Interviewer: The target is the archaeal 50S ribosomal protein L7Ae: MEVNMDLNADIPKEVVSKAYEAAAVASKTGKIKKGINEVTKAIERGVAKLVLVAKDVNPKEIVMHLPALCDEKDIILVPVPTKEELASNVGLNIPTSAVAIIQEGDSKQLIKEITAKLKK

The starting nanobody, numbered sequentially along its chain: QVQLQESGGGLVQAGGSLRLSCAASGRTSSIWIMGWFRQAPGKEREFVATVFPSYGTIVYADFVKGRFTLSRDNAKNMVYLQMNSLKPEDTAVYYCGAMLFGVRVKSVEKYDYWGQGTQVTVSS

Here is the predicted structure of the unmutated complex.
Amino acid sequence: MEVNMDLNADIPKEVVSKAYEAAAVASKTGKIKKGINEVTKAIERGVAKLVLVAKDVNPKEIVMHLPALCDEKDIILVPVPTKEELASNVGLNIPTSAVAIIQEGDSKQLIKEITAKLKK
Amino acid sequence: QVQLQESGGGLVQAGGSLRLSCAASGRTSSIWIMGWFRQAPGKEREFVATVFPSYGTIVYADFVKGRFTLSRDNAKNMVYLQMNSLKPEDTAVYYCGAMLFGVRVKSVEKYDYWGQGTQVTVSS
Repeated sequence: MEVNMDLNADIPKEVVSKAYEAAAVASKTGKIKKGINEVTKAIERGVAKLVLVAKDVNPKEIVMHLPALCDEKDIILVPVPTKEELASNVGLNIPTSAVAIIQEGDSKQLIKEITAKLKK
Repeated sequence: QVQLQESGGGLVQAGGSLRLSCAASGRTSSIWIMGWFRQAPGKEREFVATVFPSYGTIVYADFVKGRFTLSRDNAKNMVYLQMNSLKPEDTAVYYCGAMLFGVRVKSVEKYDYWGQGTQVTVSS
């Protein structure tokens, strides 16, 4: 009986959905940064509370630094399916590769739930 | 429900090379992160290298940067650690670990599954 291993395993859909909701809520009641450069700066400065990065970015070199940087700063990075879904959830009409929540606003409980699920 | 099997360890002279392999089986679709750790006698298990599969990002411990290269073969469900320019202080049992749904990839306590380890001995 063969067993498949998929090293590109997806984050559970419920975590992705909560991350999208957290970003949407923070965009309205808090503050977010959009785009790879602004997100990178927010992570480096230690002000990012949650980071969402699209998995369909091409070339991947554009975002490859983000997972290690987030891990170093103890910031949760949630991979999300597409740039288009990410953009629509934060009210943008163009594809968006990355979003950082820098002020939670009303998303604080959602972020706590995501943290508990991912950090155990 | 994840099993990890390391191989490729052995005895090598200083300056030599070894390639470690880790095969994963079972419910591997849940694996978020796979990484390499090592434990020398009398020391705590410590981080060596890991890969973030979704983005292809590889992170190395400071002590191995430049000498070790992590790679993977998705078709074979394998992760490899190519170790070059080996030194006696690299002598340790090397472990493959897997983390289900988590973060803090350098933290030993966050890994859910471990292999049995493979001994690497570097003689002077």

Where does it sit?

Designer: CDR2 lies against the target helix carrying V63, P67 and D71 and the strand residues V53 and P79. CDR3 reaches D71 and the target's C-terminus, while CDR1 and the framework meet its N-terminal stretch. All structures and outcomes here are computed, so every statement about binding is a prediction, not a measurement.

Interviewer: What does the first step, V103L in CDR3, do?

Designer: It is expected to enhance affinity. Valine touches only target K119; leucine also reaches D74 and I75, so its extra length probably buries more surface. It becomes the reference, the best design so far, on which further mutations are made.

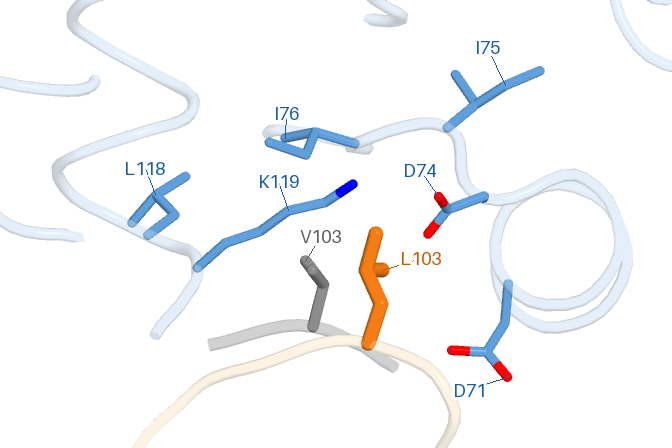
V103L near target D74, I75 and K119, with the old side chain gray, the new one orange and target residues blue. These views use one predicted model apiece and draw its polar contacts as dashes; the text counts only contacts that most of the models share.

Interviewer: And F52Y in CDR2?

Designer: The predicted effect is strongly negative. Phenylalanine rests on target P67, A68 and D71, while the tyrosine variant cannot be placed reliably. This spot may tolerate a polar group poorly.

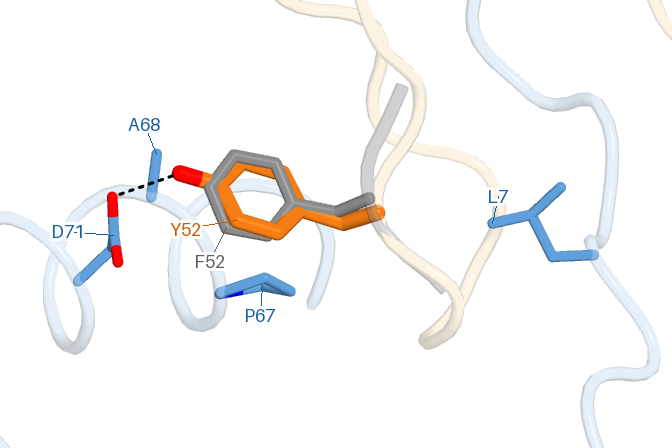
F52Y beside target P67, A68 and D71.

Interviewer: What about S54A with G56L, in the same loop?

Designer: The pair is expected to reduce affinity sharply. Serine grazes target K55 and P79, and glycine grazes M64. No convincing complex emerges after the change. Leucine may crowd the loop, but the two effects cannot be separated.

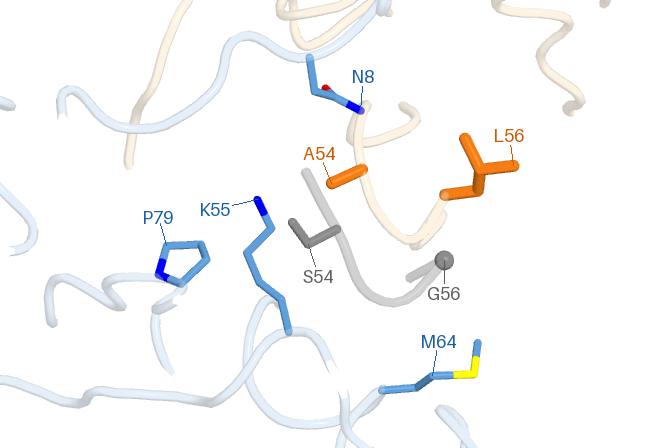
S54A and G56L laid onto the earlier pose, near target K55, M64 and P79.

Interviewer: P53L and Y55F, also in CDR2?

Designer: Their predicted effect is positive, and both enter the reference. Proline contacts target N8, whereas leucine only brushes M5, D6 and A9. F55 gives up tyrosine's hydrogen bond to the target V53 backbone but keeps the largely nonpolar bed of V53, A54, K55, V63, P67 and P79. The binder shifts, and its T28 and N77 hydrogen-bond to target N8. Neither mutation can take sole credit.

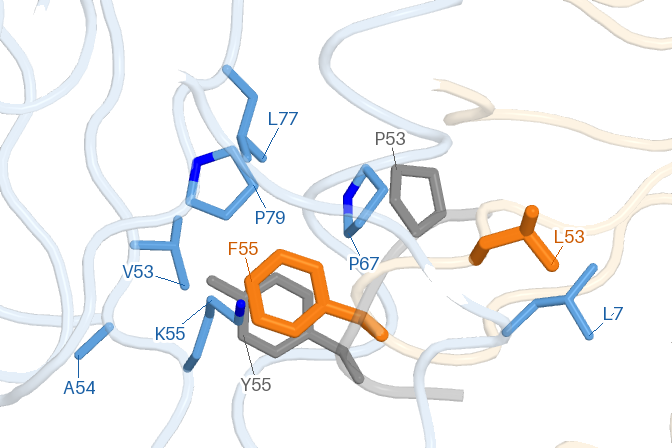
Y55F and P53L with target L7, V53, P67 and P79.

Interviewer: How do S29I in CDR1 and L53M fare?

Designer: Predicted affinity is about unchanged, so the reference stays. Position 29 loses a backbone hydrogen bond with target D10, and M53 settles against L7. Binder S30 picks up a bond to D10, but those to N8 disappear. Gains and losses seem to cancel.

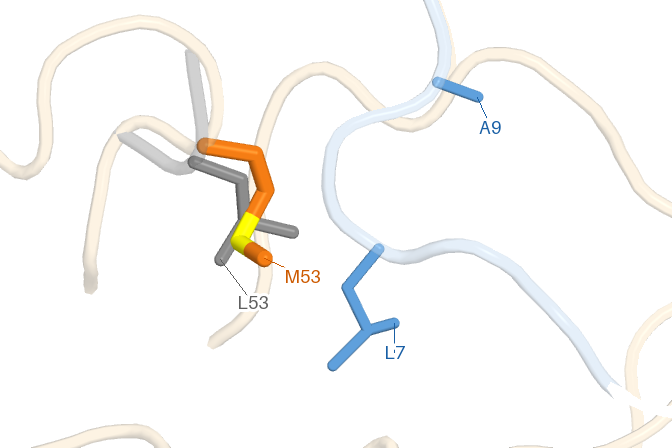
L53M near target L7 and A9.

Interviewer: And M34V in CDR1 with R104G in CDR3?

Designer: Together they are expected to enhance affinity, and both are kept. Position 34 goes from no stable contact to grazing target L7. Glycine forfeits arginine's salt bridge with target D74 but retains the backbone hydrogen bond to D71. The binder repositions, bringing its F101 onto target L77. That fit may outweigh the salt bridge, though which mutation drives it is unclear.

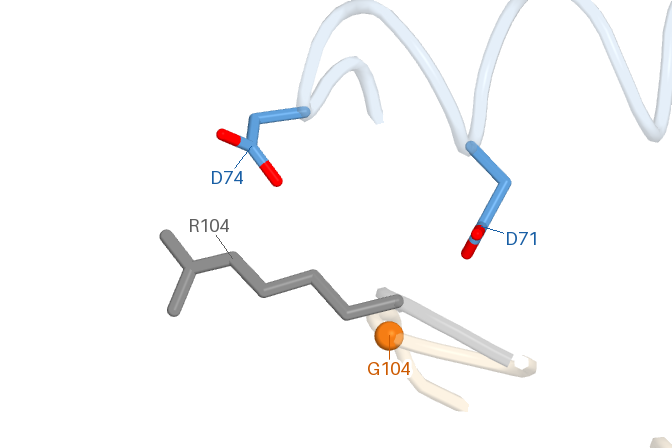
R104G beside target D71 and D74.

Interviewer: What happens with S54V?

Designer: The predicted effect is negative. Valine adds target K55 to serine's contact with P79, but the pose moves and binder F101 loses target V15. A branched side chain here may push the binder out of a better position.

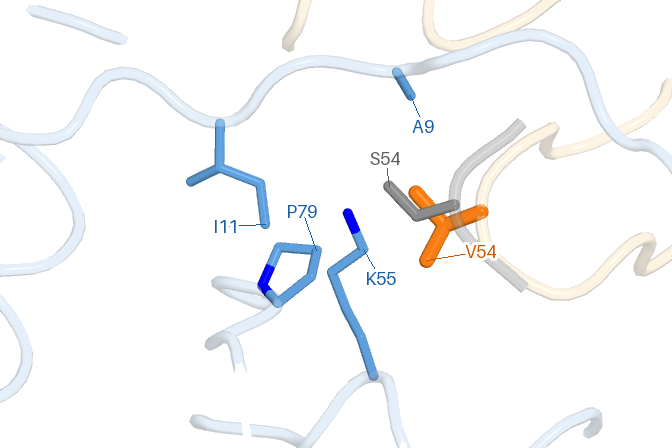
S54V near target K55 and P79.

Interviewer: I31T and I33V, in CDR1?

Designer: These are expected to enhance affinity and join the reference. Isoleucine 31 lies on target M5, while threonine just skims A9; position 33 has no lasting contact either way. Binder K110 and D112 also lose their links to target K120. The contacts do not explain the gain.

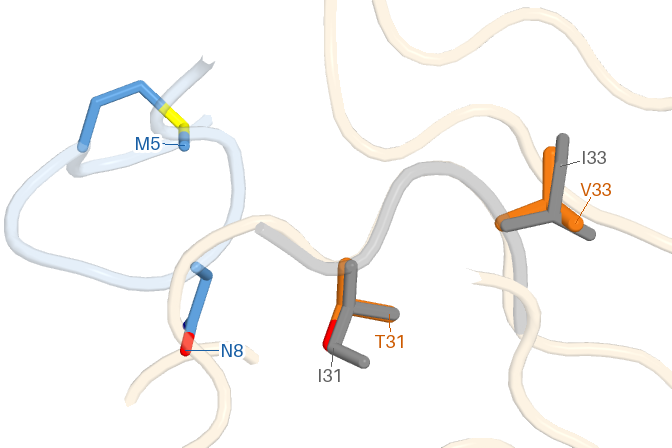
I31T and I33V with target M5 and N8.

Interviewer: What about T28I with S30D, in that same loop?

Designer: The predicted effect is neutral, so neither is kept. Position 28 stays off the target. Serine 30 brushes target D10 and P12, whereas aspartate forms a salt bridge with K55. As the pose shifts, binder W32 leaves target I11 and P79, which may offset the new charge pair.

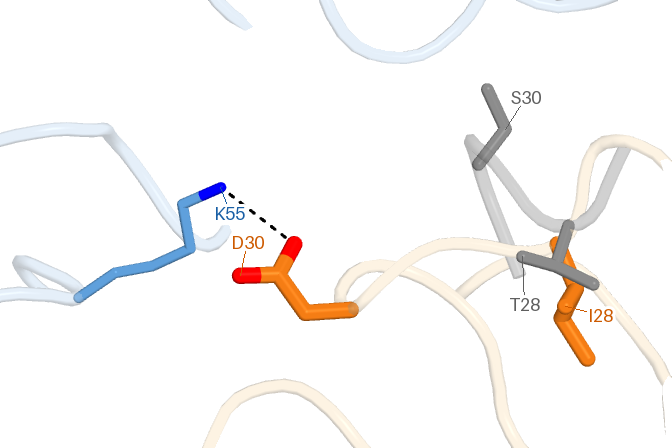
S30D and T28I near target K55, with the old binder laid onto the new pose.

Interviewer: And G102D in CDR3?

Designer: It is expected to reduce affinity greatly. Glycine sits just against target D71 and L118, and the aspartate variant has no dependable pose. A carboxylate there would plausibly be both cramped and repelled by D71.

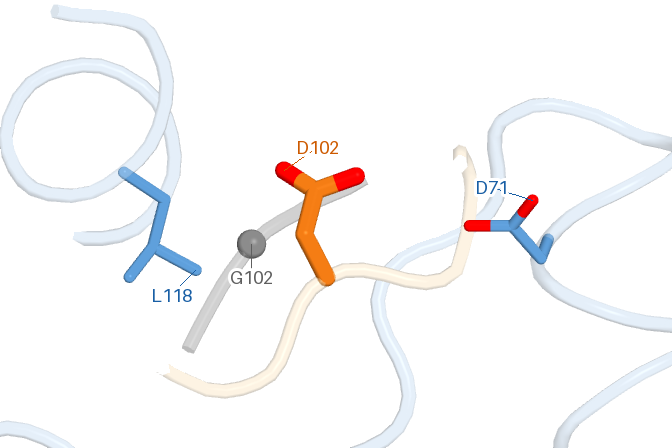
G102D laid onto the earlier pose, near target D71 and L118.

Interviewer: F101V together with L103V, on either side of it?

Designer: The predicted effect is negative. F101 spans target I11, V15, L77, V78, P79 and L118, a hydrophobic pocket in which valine reaches only I11 and L118. V103 keeps target D74 and I76 but drops I75. The underfilled pocket looks the likelier cause, though this pair cannot settle it.

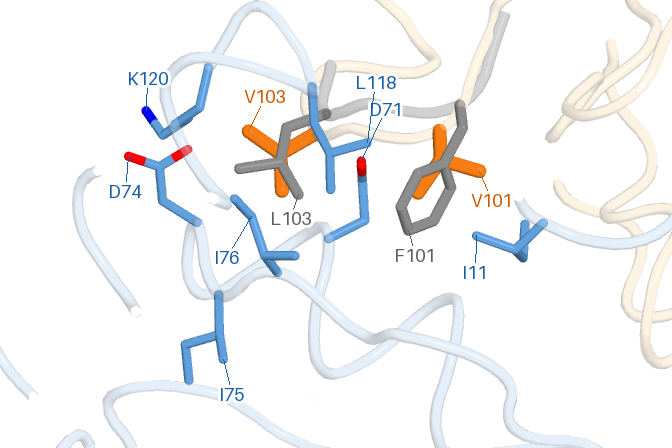
F101V and L103V among target I11, I75, I76 and L118.

Interviewer: What does restoring tyrosine with F55Y do?

Designer: Affinity is expected to stay about level, and the reference keeps phenylalanine. The hydrogen bond to the target V53 backbone returns, and the ring holds its contacts except A54. Packing seems to matter more than the hydroxyl, whose bond may only repay the cost of burying it.

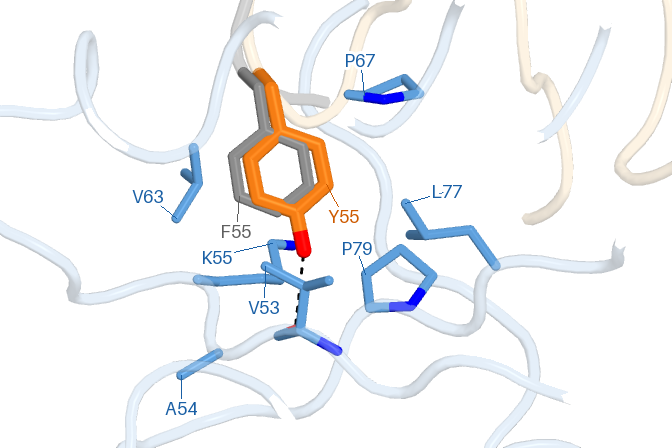
F55Y against target V53, V63, P67 and P79.

Interviewer: And F55H?

Designer: Here the predicted effect is heavily negative. Phenylalanine's packing around target V53, V63 and P67 gives way to an uncertain pose. Histidine's smaller, more polar ring probably suits this patch less than either six-membered ring.

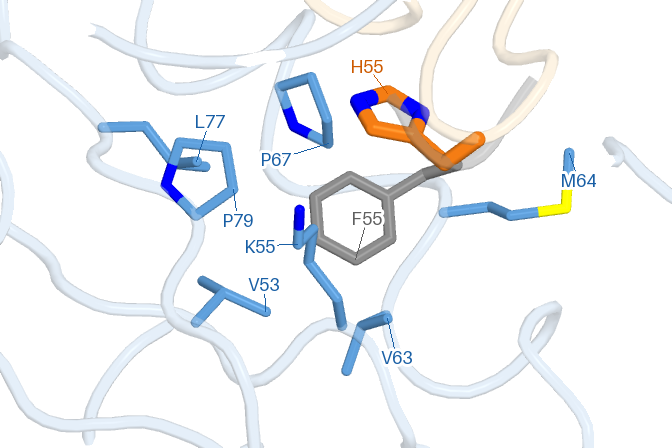
F55H laid onto the earlier pose, near target V53, V63 and P67.

Interviewer: How about S29Y with T57G in CDR2?

Designer: They are expected to reduce affinity severely. S29 only grazes target D10, but T57 hydrogen-bonds to the M64 backbone and rests on P67. The variant yields no trustworthy placement. Losing threonine's anchor is a plausible cause, though the bulky tyrosine may contribute.

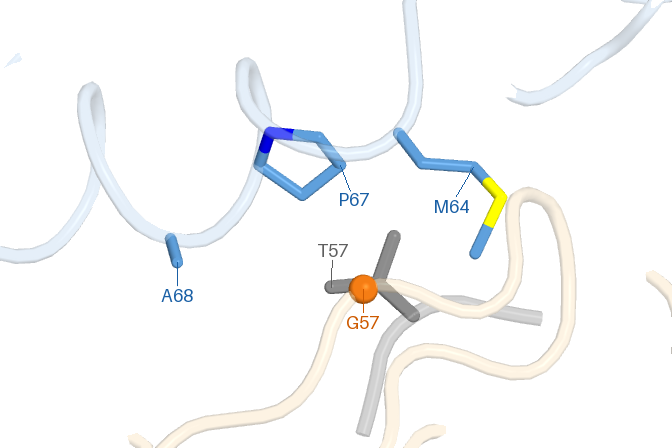
T57G beside target M64, P67 and A68.

Interviewer: F52D combined with F55H?

Designer: The predicted effect is strongly negative, again without a reliable complex. Both phenyl rings flanking target P67 become polar groups. F55H alone already has this outcome, so aspartate's share is unknown.

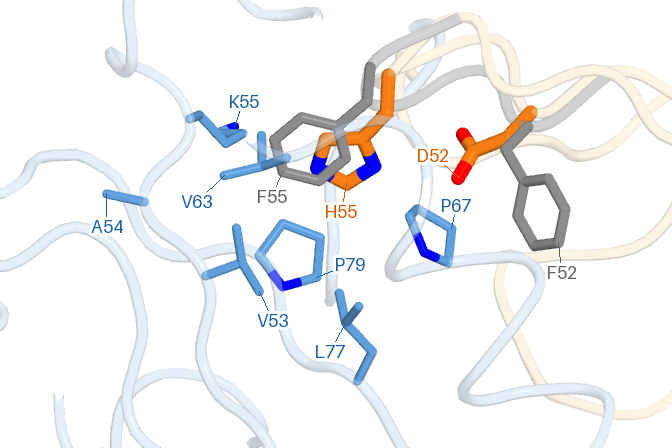
F55H and F52D laid onto the earlier pose, near target V53, V63 and P67.

Interviewer: And L103V by itself?

Designer: Its predicted effect is neutral, and leucine stays. Valine loses target I75 but holds D74 and I76. Leucine's early advantage apparently depends on the surrounding design, and the earlier loss with F101V and L103V now points to F101V.

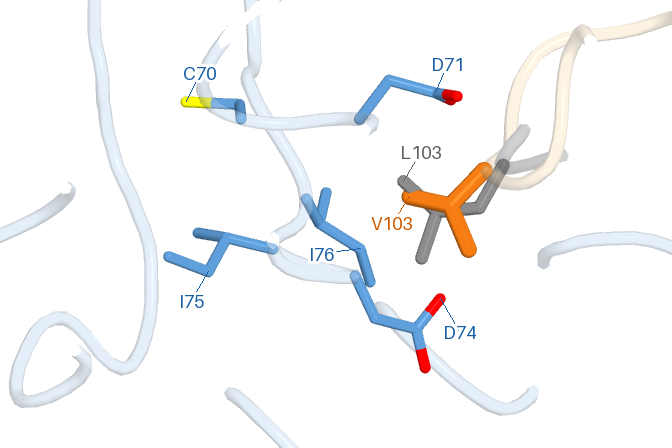
L103V near target D74, I75 and I76.

Interviewer: What about L53K with F101V?

Designer: That is expected to reduce affinity by a wide margin. L53 has no persistent contact; lysine hydrogen-bonds to the target D6 backbone and touches L7. But V101 again reaches only target I11 and L118, and binder F55 loses target P79. The drop exceeds the earlier one involving F101V, so lysine may add a cost.

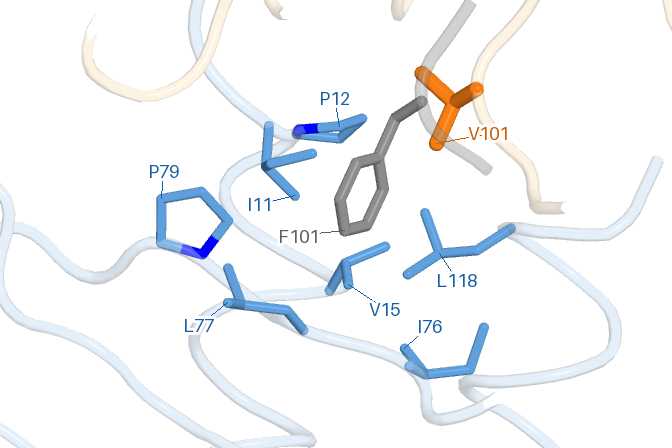
F101V among target I11, V15, L77, P79 and L118.

Interviewer: Which design comes out best overall?

Designer: The reference carrying I31T, I33V, M34V, P53L, Y55F, L103 from V103L, and R104G. Its modelled interface is confident, and it is expected to bind far better than the start.

Its sequence: QVQLQESGGGLVQAGGSLRLSCAASGRTSSTWVVGWFRQAPGKEREFVATVFLSFGTIVYADFVKGRFTLSRDNAKNMVYLQMNSLKPEDTAVYYCGAMLFGLGVKSVEKYDYWGQGTQVTVSS

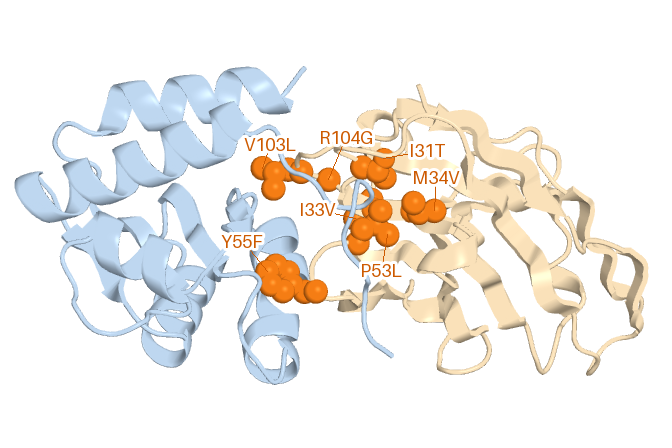
The final complex, with the target pale blue, the binder pale orange and side chains that differ from the start as orange spheres.

Interviewer: So what does this target want from a binder?

Designer: The predictions favor aromatic packing on nonpolar surfaces: binder F101 in the pocket between target I11, L77 and L118, phenylalanine or tyrosine at 55 over V53, V63 and P67, and F52 on P67 and A68. Binder W32 covers target I11 and P79, though it is never varied. Leucine or valine serves at 103.

Hydrogen bonds in the modelled interface run from binder T57 to the target M64 backbone, and from the backbone of binder 104 and 105 to target D71. Salt bridges at the edge appear dispensable. The predictions favor keeping S54 and G102 small, and avoiding tyrosine at 52, histidine at 55, aspartate at 102 and a side chain as small as valine at 101.